# Walking mutations through a minibinder for an Mrr-like N-terminal domain

The surface to cover here is a mostly helical face of the target, with a tryptophan, a tyrosine and a phenylalanine exposed among lysines and an arginine, and a polar loop along one edge. The target is the Restriction system protein Mrr-like N-terminal domain-containing protein from Bacilli. The binder is a 74-residue minibinder that lays helices 1, 2 and 4 against that face.

Everything below is computed, not measured: a structure prediction model's view of the interface, rather than an assay, decides how each mutant fares.

Target sequence: MAIPGFQDFMYPFLQILGDGKEHRLQDLYKELANHFQLTDDEIEETLPSGKQTVLVNRIGWTRTYLNKAGLIKVVR

Starting binder sequence: QSAMQQAFNFMKENEDFMDALGDGGPDSYSPAALEKLKEQARQFKELMKSSPEFRDMFEDYEGKFEKLVKKLEQ

A model of the two together, with the target as the first chain:
Amino acid sequence: MAIPGFQDFMYPFLQILGDGKEHRLQDLYKELANHFQLTDDEIEETLPSGKQTVLVNRIGWTRTYLNKAGLIKVVR
Amino acid sequence: QSAMQQAFNFMKENEDFMDALGDGGPDSYSPAALEKLKEQARQFKELMKSSPEFRDMFEDYEGKFEKLVKKLEQ
């Protein structure tokens, strides 16, 4: 019942982008949530500030790391 | 690749800190969590100072880090 850590998102993130197509970040949030079968409560869990969710923040760190590592290209 | 490995290991081992860093820090923590986050912040700052590659990776988060440190010390 816990949202995966940033490292757990890495492989599914790369798998989704493996088709070579551009993916909207909002679509990636949904696809990754579906991959891990996250509940609505998990998807909607906010960080204490209320400004973003735990899910979005951790996927953001995954994207940052993979981009800096040269494994993905950020086109936004 | 040692800097990228250092960043990966830090992020993997310090998920609570990475959550707090992205959020700018909540207003309250248990005493144990607070002490853990303070030590994690010290380690992060040390890596920022000692590794140009680590600093480059997290350069845009300096403002959020300063906010987090202030909340950890209040």

Both chains have a residue 61, so watch the labels: Trp61 is the target's, while position 61 of the binder starts as Tyr. Each mutant is built on the current lead, which at first is the starting design.

## Tyr61Trp

It is through Tyr61Trp, on helix 4, that the binder is modified, and its predicted affinity for the target holds roughly steady. The lead doesn't change. Tyr61 packs against the target's Trp61, and the new tryptophan does the same. Elsewhere, the backbone hydrogen bond from binder Gly22 to target Gln52 disappears. One large aromatic replaces another, which probably explains why so little changes.

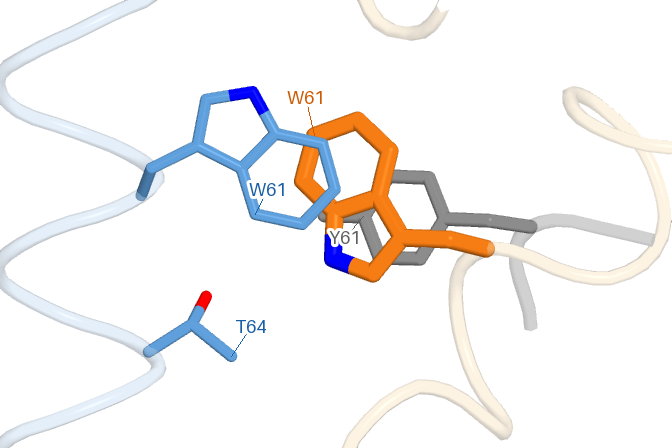
Close-up of Tyr61Trp, with the old side chain in gray, the new one in orange and target residues Trp61 and Thr64 in blue. Here and below, any dashes link polar atoms that lie close in one sampled model; the text counts only contacts that most of the models share.

## Phe8Trp and Met11Trp

Regarding the target, the Phe8Trp and Met11Trp double mutant is predicted to be a far worse binder than the current lead, so it is dropped. Both positions are on helix 1. Phe8 packs on target Phe6, Gln7, Met10 and Tyr65, and Met11 on Phe6, Trp61 and Tyr65. With both changed, the model can't place either tryptophan with confidence. Two bulkier side chains may be too much for this patch, though the pair can't say which one hurts more.

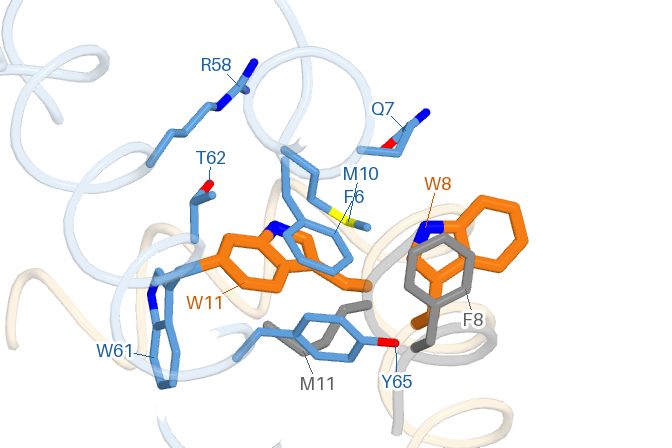
Close-up of Phe8Trp and Met11Trp, with target residues Phe6, Gln7, Met10, Trp61 and Tyr65 among those drawn.

## Met4Phe and Asp23Phe

Predicted affinity for the Met4Phe and Asp23Phe mutant goes down, and the lead stays put. In the lead, Met4 on helix 1 packs on target Tyr65, Lys68 and Ala69, and its backbone hydrogen-bonds to Tyr65. Asp23, on helix 2, packs on Leu47 and Ser49, and its side chain hydrogen-bonds to both the backbone and the side chain of Ser49. Neither phenylalanine gets a reliable position. Phenylalanine can't replace the hydrogen bonds of an aspartate side chain, a likely part of the cost, but Met4Phe may contribute too.

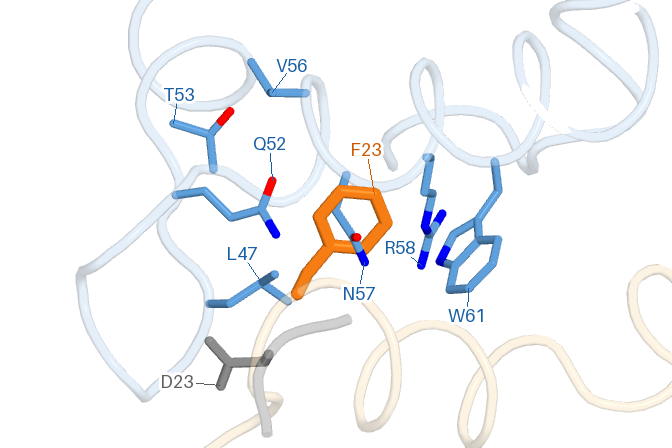
Close-up of Asp23Phe, laid onto the earlier design's pose, with target residues Leu47, Gln52, Asn57 and Trp61 among those drawn.

## Tyr61His

The thing to know about Tyr61His is that it is predicted to strengthen the interaction with the target. It becomes the current lead. Histidine still packs on the target's Trp61, just as tyrosine did, so the contacts alone don't account for the gain. A smaller, more polar ring may simply suit this spot better.

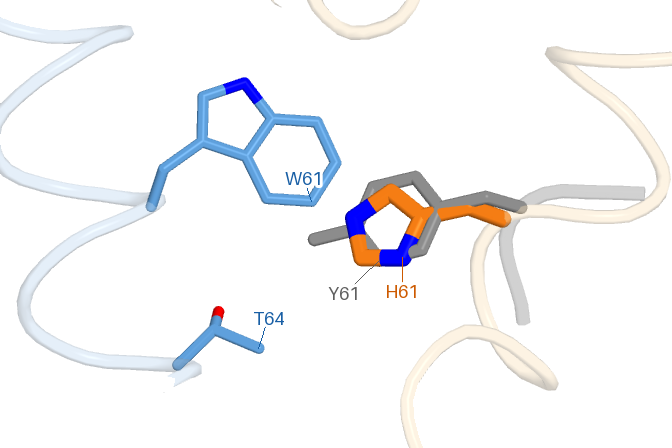
Close-up of Tyr61His, with target residues Trp61 and Thr64.

## Phe8Met and Asp56Glu

In silico, Phe8Met plus Asp56Glu should lower affinity for the target, and the mutant is not kept. Met8 touches the same four target residues as Phe8: Phe6, Gln7, Met10 and Tyr65. On helix 4, Glu56 keeps the salt bridge that Asp56 makes with target Lys68. With the contact partners unchanged, one possible reason is the lost aromatic ring at position 8, but the pairing leaves that open.

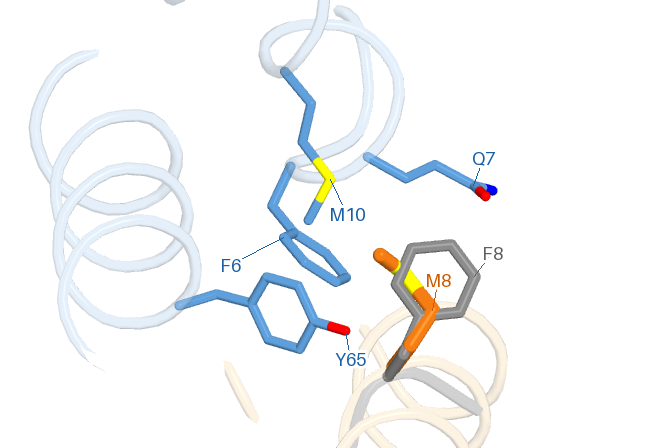
Close-up of Phe8Met, with target residues Phe6, Gln7, Met10 and Tyr65.

## Glu15Asp and Asp56Glu

It is through Glu15Asp and Asp56Glu that the binder is modified, and its affinity for the target is expected to hold about steady. The lead is unchanged. At the start of helix 2, Glu15 packs on target Gly5 and Arg58 and forms a salt bridge with Arg58. The shorter Asp15 keeps the salt bridge but loses the packing. Glu56 now makes only slight contact with Lys68. Negative charge is preserved at both sites, which fits the flat result.

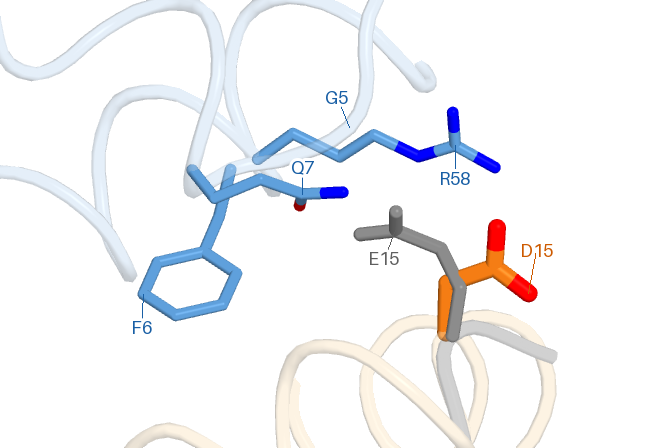
Close-up of Glu15Asp, with target residues Gly5, Phe6, Gln7 and Arg58.

## Glu15Ser and Leu34Val

Regarding the target, the Glu15Ser and Leu34Val mutant is predicted to be a better binder than the current lead, and it takes over that role. This one is puzzling on contacts. Ser15 gives up the packing on Gly5 and Arg58 as well as the Arg58 salt bridge, and has no lasting contact of its own. Position 34, on helix 3, has none before or after. The contacts don't explain the gain, and nothing here separates the two mutations.

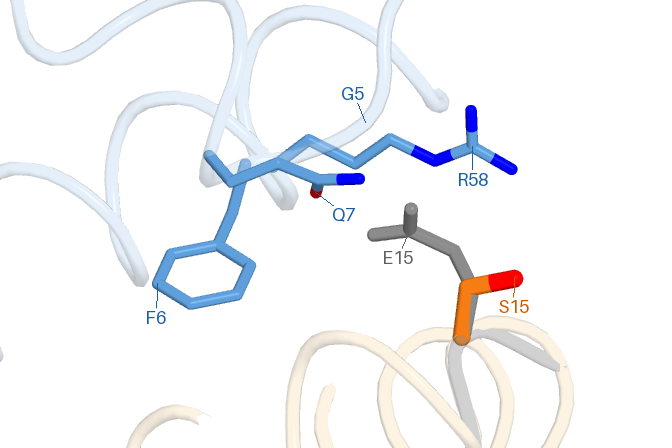
Close-up of Glu15Ser, with target residues Gly5, Phe6, Gln7 and Arg58.

## Phe8Tyr

Predicted affinity for the Phe8Tyr mutant stays about the same, so the lead keeps Phe8. Tyr8 packs on the same target residues, Phe6, Gln7, Met10 and Tyr65. The aromatic ring is retained, and the added hydroxyl seems to be tolerated without bringing any new contact.

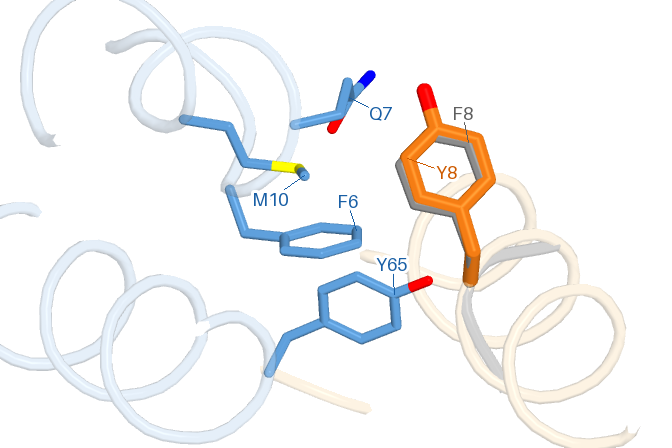
Close-up of Phe8Tyr, with target residues Phe6, Gln7, Met10 and Tyr65.

## Gly25Ser and Asp56Glu

The thing to know about Gly25Ser with Asp56Glu is that the pair is predicted to strengthen the interaction with the target. Both mutations are carried forward. Gly25 sits in a loop without steady contact to the target, while Ser25 lightly meets Ser49 and Lys51. Nearby, binder Ser28 now packs on Pro48. Glu56 touches Lys68 only weakly in this model, where Asp56 had a salt bridge. The extra loop contacts may help, but credit can't be divided between the two.

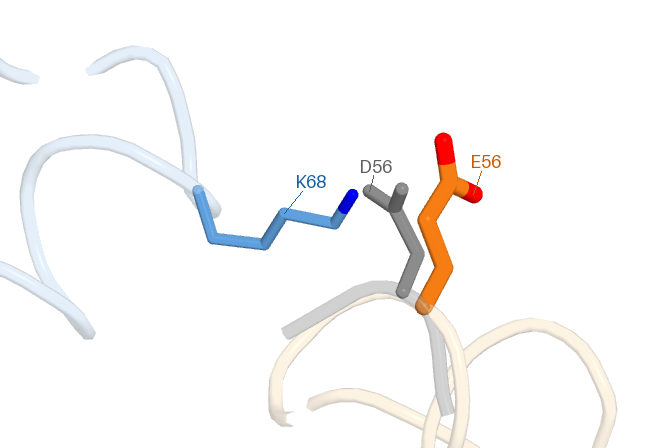
Close-up of Asp56Glu, with target residue Lys68.

## Phe8Leu and Ser15Tyr

In silico, Phe8Leu plus Ser15Tyr should lower affinity for the target by a large margin, and the lead stands. Leu8 still packs on Phe6 and Tyr65 but loses Gln7 and Met10. Position 15 has only a faint contact with Arg58, whether serine or tyrosine. Leucine's smaller, non-aromatic side chain probably fills less of the patch, although Ser15Tyr can't be cleared of blame.

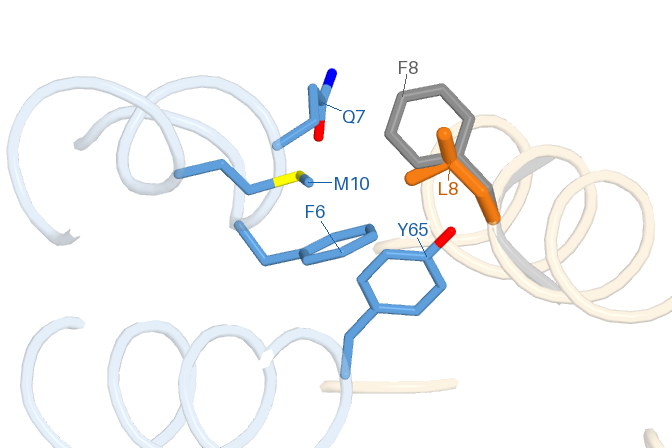
Close-up of Phe8Leu, with target residues Phe6, Gln7, Met10 and Tyr65.

## Tyr29Asn and Phe58Val

It is through Tyr29Asn and Phe58Val that the binder is modified, and its predicted affinity for the target rises. This mutant is the new lead. In the loop, Asn29 loses Tyr29's packing on target Pro48, and the Ser28 contact there goes too, as does Asp19's packing on Leu47. On helix 4, Val58 still packs on Trp61, as Phe58 did, and neighboring Met57 picks up Thr64. Overall, contacts are lost as well as gained, so they don't clearly explain the improvement or which mutation drives it.

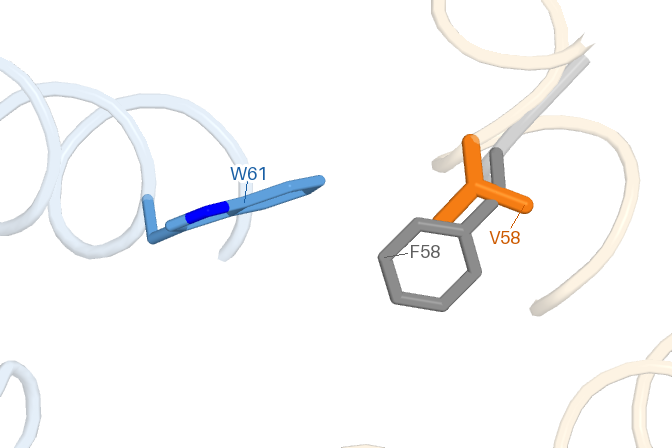
Close-up of Phe58Val, with target residue Trp61.

## Asp23Ala

Regarding the target, the Asp23Ala mutant is predicted to be a far worse binder than the current lead, and it is rejected. Ala23 packs on Leu47 and Pro48, but both hydrogen bonds to Ser49 are gone. Gly22 also loses its backbone bond to Gln52. As a single mutation, this is clean evidence about the position: alanine has no polar group with which to replace what aspartate does at this loop.

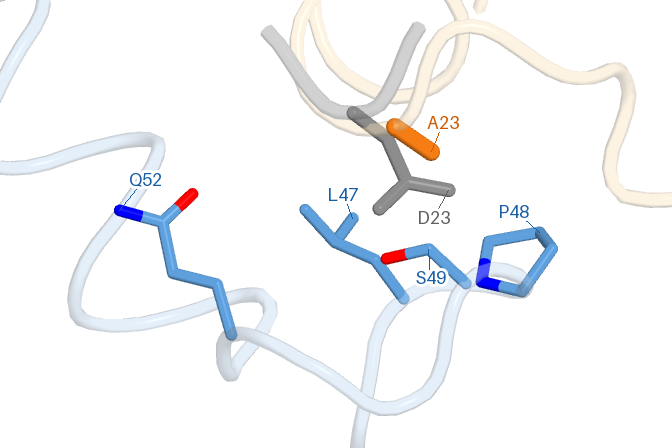
Close-up of Asp23Ala, with target residues Leu47, Pro48, Ser49 and Gln52.

## Asp23Glu and Glu53Arg

Predicted affinity for the Asp23Glu and Glu53Arg mutant goes down sharply, and the lead remains. Glu23 keeps both hydrogen bonds to Ser49 and adds packing on Pro48. On helix 4, Arg53 gains a hydrogen bond to the backbone of Lys68. Yet Met11 loses Tyr65, and the backbone bonds from Asp19 to Asn57 and from Gly22 to Gln52 vanish. Placing a positive charge beside Lys68 may be unfavorable, but the longer acid at 23 could equally be at fault.

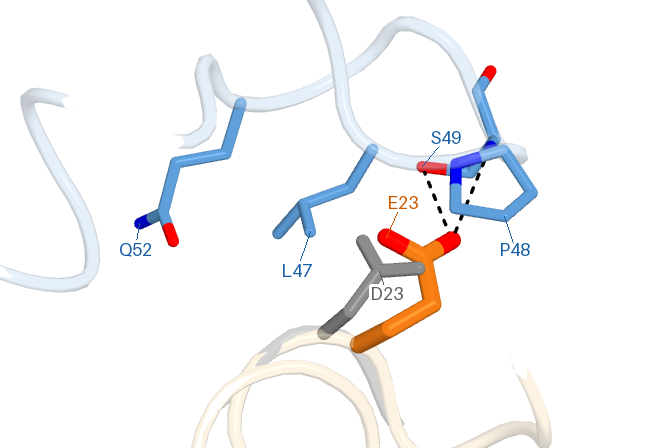
Close-up of Asp23Glu, with target residues Leu47, Pro48, Ser49 and Gln52.

## Met4Ala and Gly22Ala

The thing to know about Met4Ala with Gly22Ala is that it is predicted to weaken the interaction with the target severely. Neither mutation is kept. Met4 covers Tyr65, Lys68 and Ala69, and Gly22 offers its backbone bond to Gln52. Afterwards, the model has no dependable placement for either alanine. Trimming Met4 removes greasy surface, a plausible loss, but the two effects aren't separated.

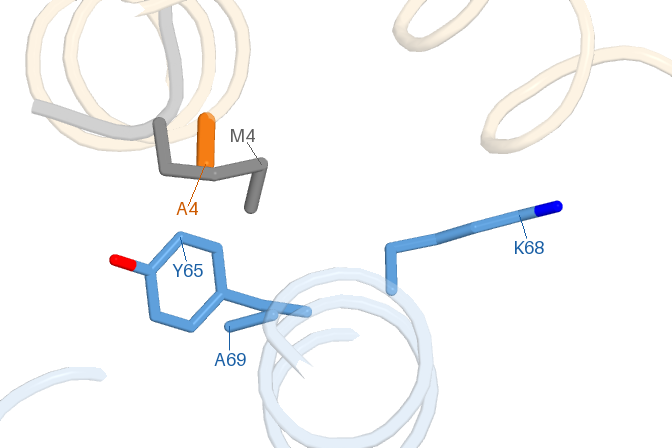
Close-up of Met4Ala, with target residues Tyr65, Lys68 and Ala69.

## Glu56Tyr

In silico, Glu56Tyr should lower affinity for the target, so Glu56 stays. In the current lead, Glu56 both packs on Lys68 and forms a salt bridge with it. Tyr56 keeps the packing only, and Met57 loses Thr64. The likely reason is charge: tyrosine is normally neutral and can't pair with the lysine as an acid does.

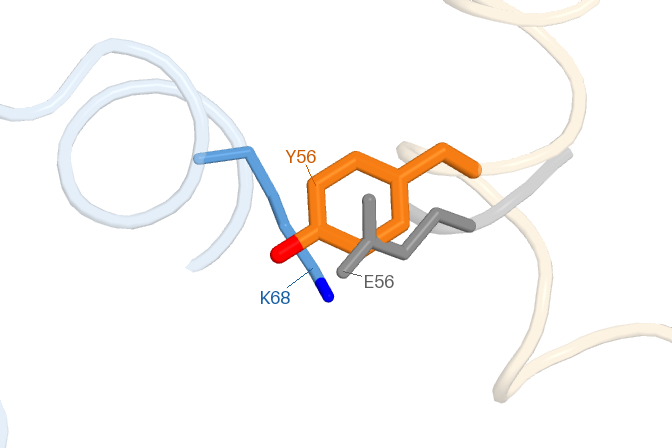
Close-up of Glu56Tyr, with target residue Lys68.

## Lys12Leu

It is through Lys12Leu, on helix 1, that the binder is modified, and its predicted affinity for the target falls steeply. The lead keeps its lysine. Lys12 packs on Gln7, while Leu12 packs on both Gln7 and Phe6. More greasy contact comes with a much poorer prediction, and the contacts don't say why.

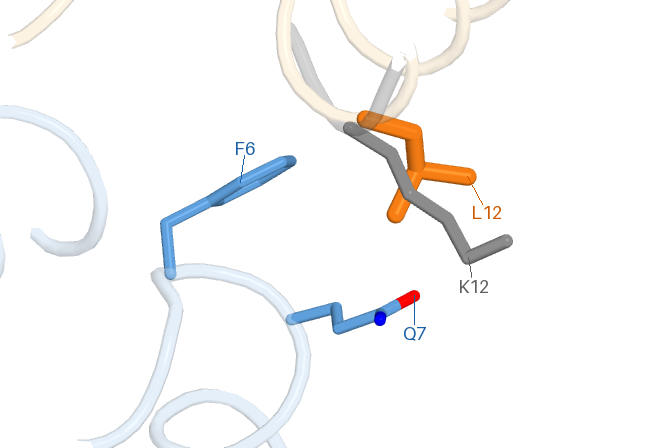
Close-up of Lys12Leu, with target residues Phe6 and Gln7.

## Met18Leu and His61Ile

Regarding the target, the Met18Leu and His61Ile mutant is predicted to be a far worse binder than the current lead, which is retained. Leu18 still packs on Trp61 and keeps its backbone bond there, adding another to Asn57, while Asp19 loses its own backbone bond to Asn57. Ile61 also still packs on Trp61. Isoleucine lacks histidine's polar, aromatic ring, which may matter, but Met18Leu shares the suspicion.

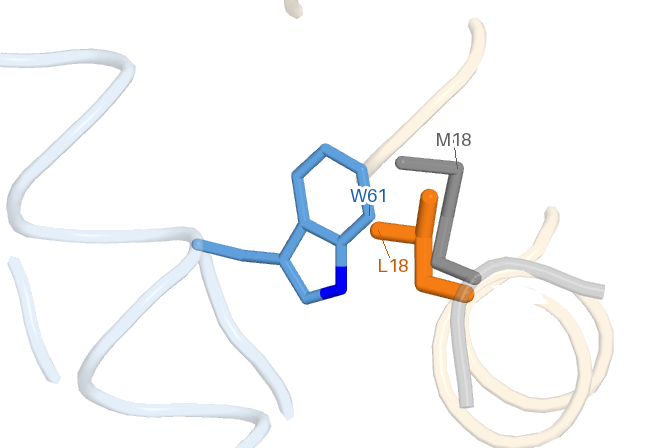
Close-up of Met18Leu, with target residue Trp61.

## Leu21Met and Gly22Ala

Predicted affinity for the Leu21Met and Gly22Ala mutant goes down by a wide margin, and the lead is untouched. Met21 packs on Trp61 just as Leu21 does. Ala22, however, loses the backbone bond to Gln52, and the backbone bonds from Met18 to Trp61 and Asp19 to Asn57 go with it. Even one added methyl may disturb this close stretch of helix 2, though Leu21Met is not ruled out.

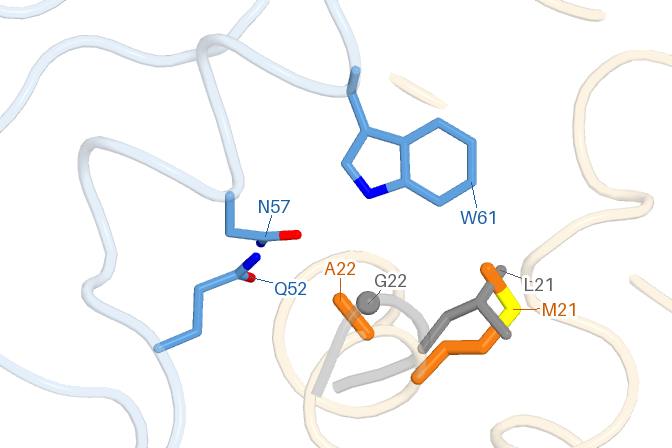
Close-up of Leu21Met and Gly22Ala, with target residues Gln52, Asn57 and Trp61.

## Met11Gln and Val58Leu

The thing to know about Met11Gln with Val58Leu is that it is predicted to weaken the interaction with the target greatly. Met11 and Val58 both stay. Met11 packs on Phe6, Trp61 and Tyr65, and Val58 on Trp61. Neither replacement is placed with confidence. A polar glutamine is a poor match for that aromatic cluster, which may be part of the problem, but the share due to Val58Leu is unknown.

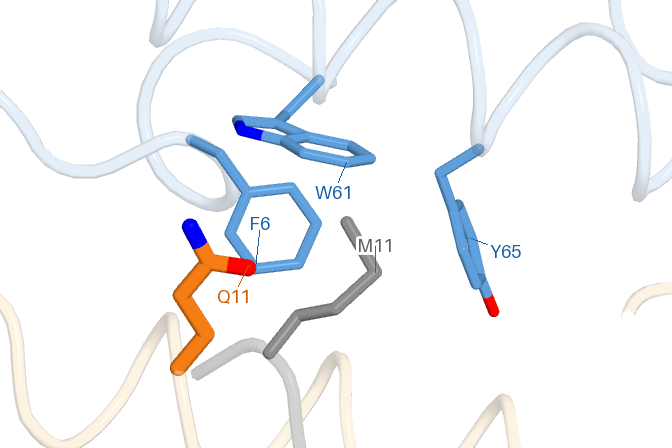
Close-up of Met11Gln, laid onto the earlier design's pose, with target residues Phe6, Trp61 and Tyr65.

## Where the design ends up

The best design overall is the lead that emerged from Tyr29Asn and Phe58Val. It also carries Tyr61His, Glu15Ser, Leu34Val, Gly25Ser and Asp56Glu, and is predicted to be a far better binder than the starting design.

Final binder sequence: QSAMQQAFNFMKENSDFMDALGDGSPDSNSPAAVEKLKEQARQFKELMKSSPEFREMVEDHEGKFEKLVKKLEQ

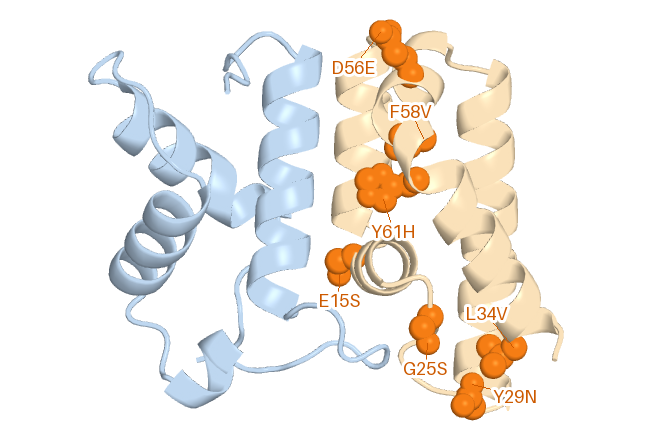
The whole final complex, with the target in pale blue, the binder in pale orange, and side chains that differ from the start as orange spheres.

## What this target wants from a binder

The predictions favor a greasy helix 1 against target Phe6, Met10, Trp61 and Tyr65. Position 8 wants an aromatic of moderate size: Phe and Tyr are about equal, while Met, Leu and Trp all did worse in pairs. Met4 and Met11 look worth keeping, though they too were only tested in pairs. Lys12 should stay, since leucine alone is very costly.

On helix 2, Asp23 is the clearest polar anchor, holding Ser49 in the target's loop. Alanine fails there by itself, and Glu and Phe fared no better in combination. Gly22 probably needs to remain glycine, as both pairs containing alanine did badly.

On helix 4, position 56 wants an acid facing Lys68, and tyrosine alone is worse. Position 61 favors histidine over tyrosine against Trp61, with tryptophan no better than tyrosine and isoleucine suspect. Valine at 58 came in with a winning pair, so its own value is unproven.

What to avoid is extra bulk or grease added for its own sake. Several mutants here keep or even gain contacts and are still predicted to bind less well, so a longer contact list is not by itself a reason to choose a mutation.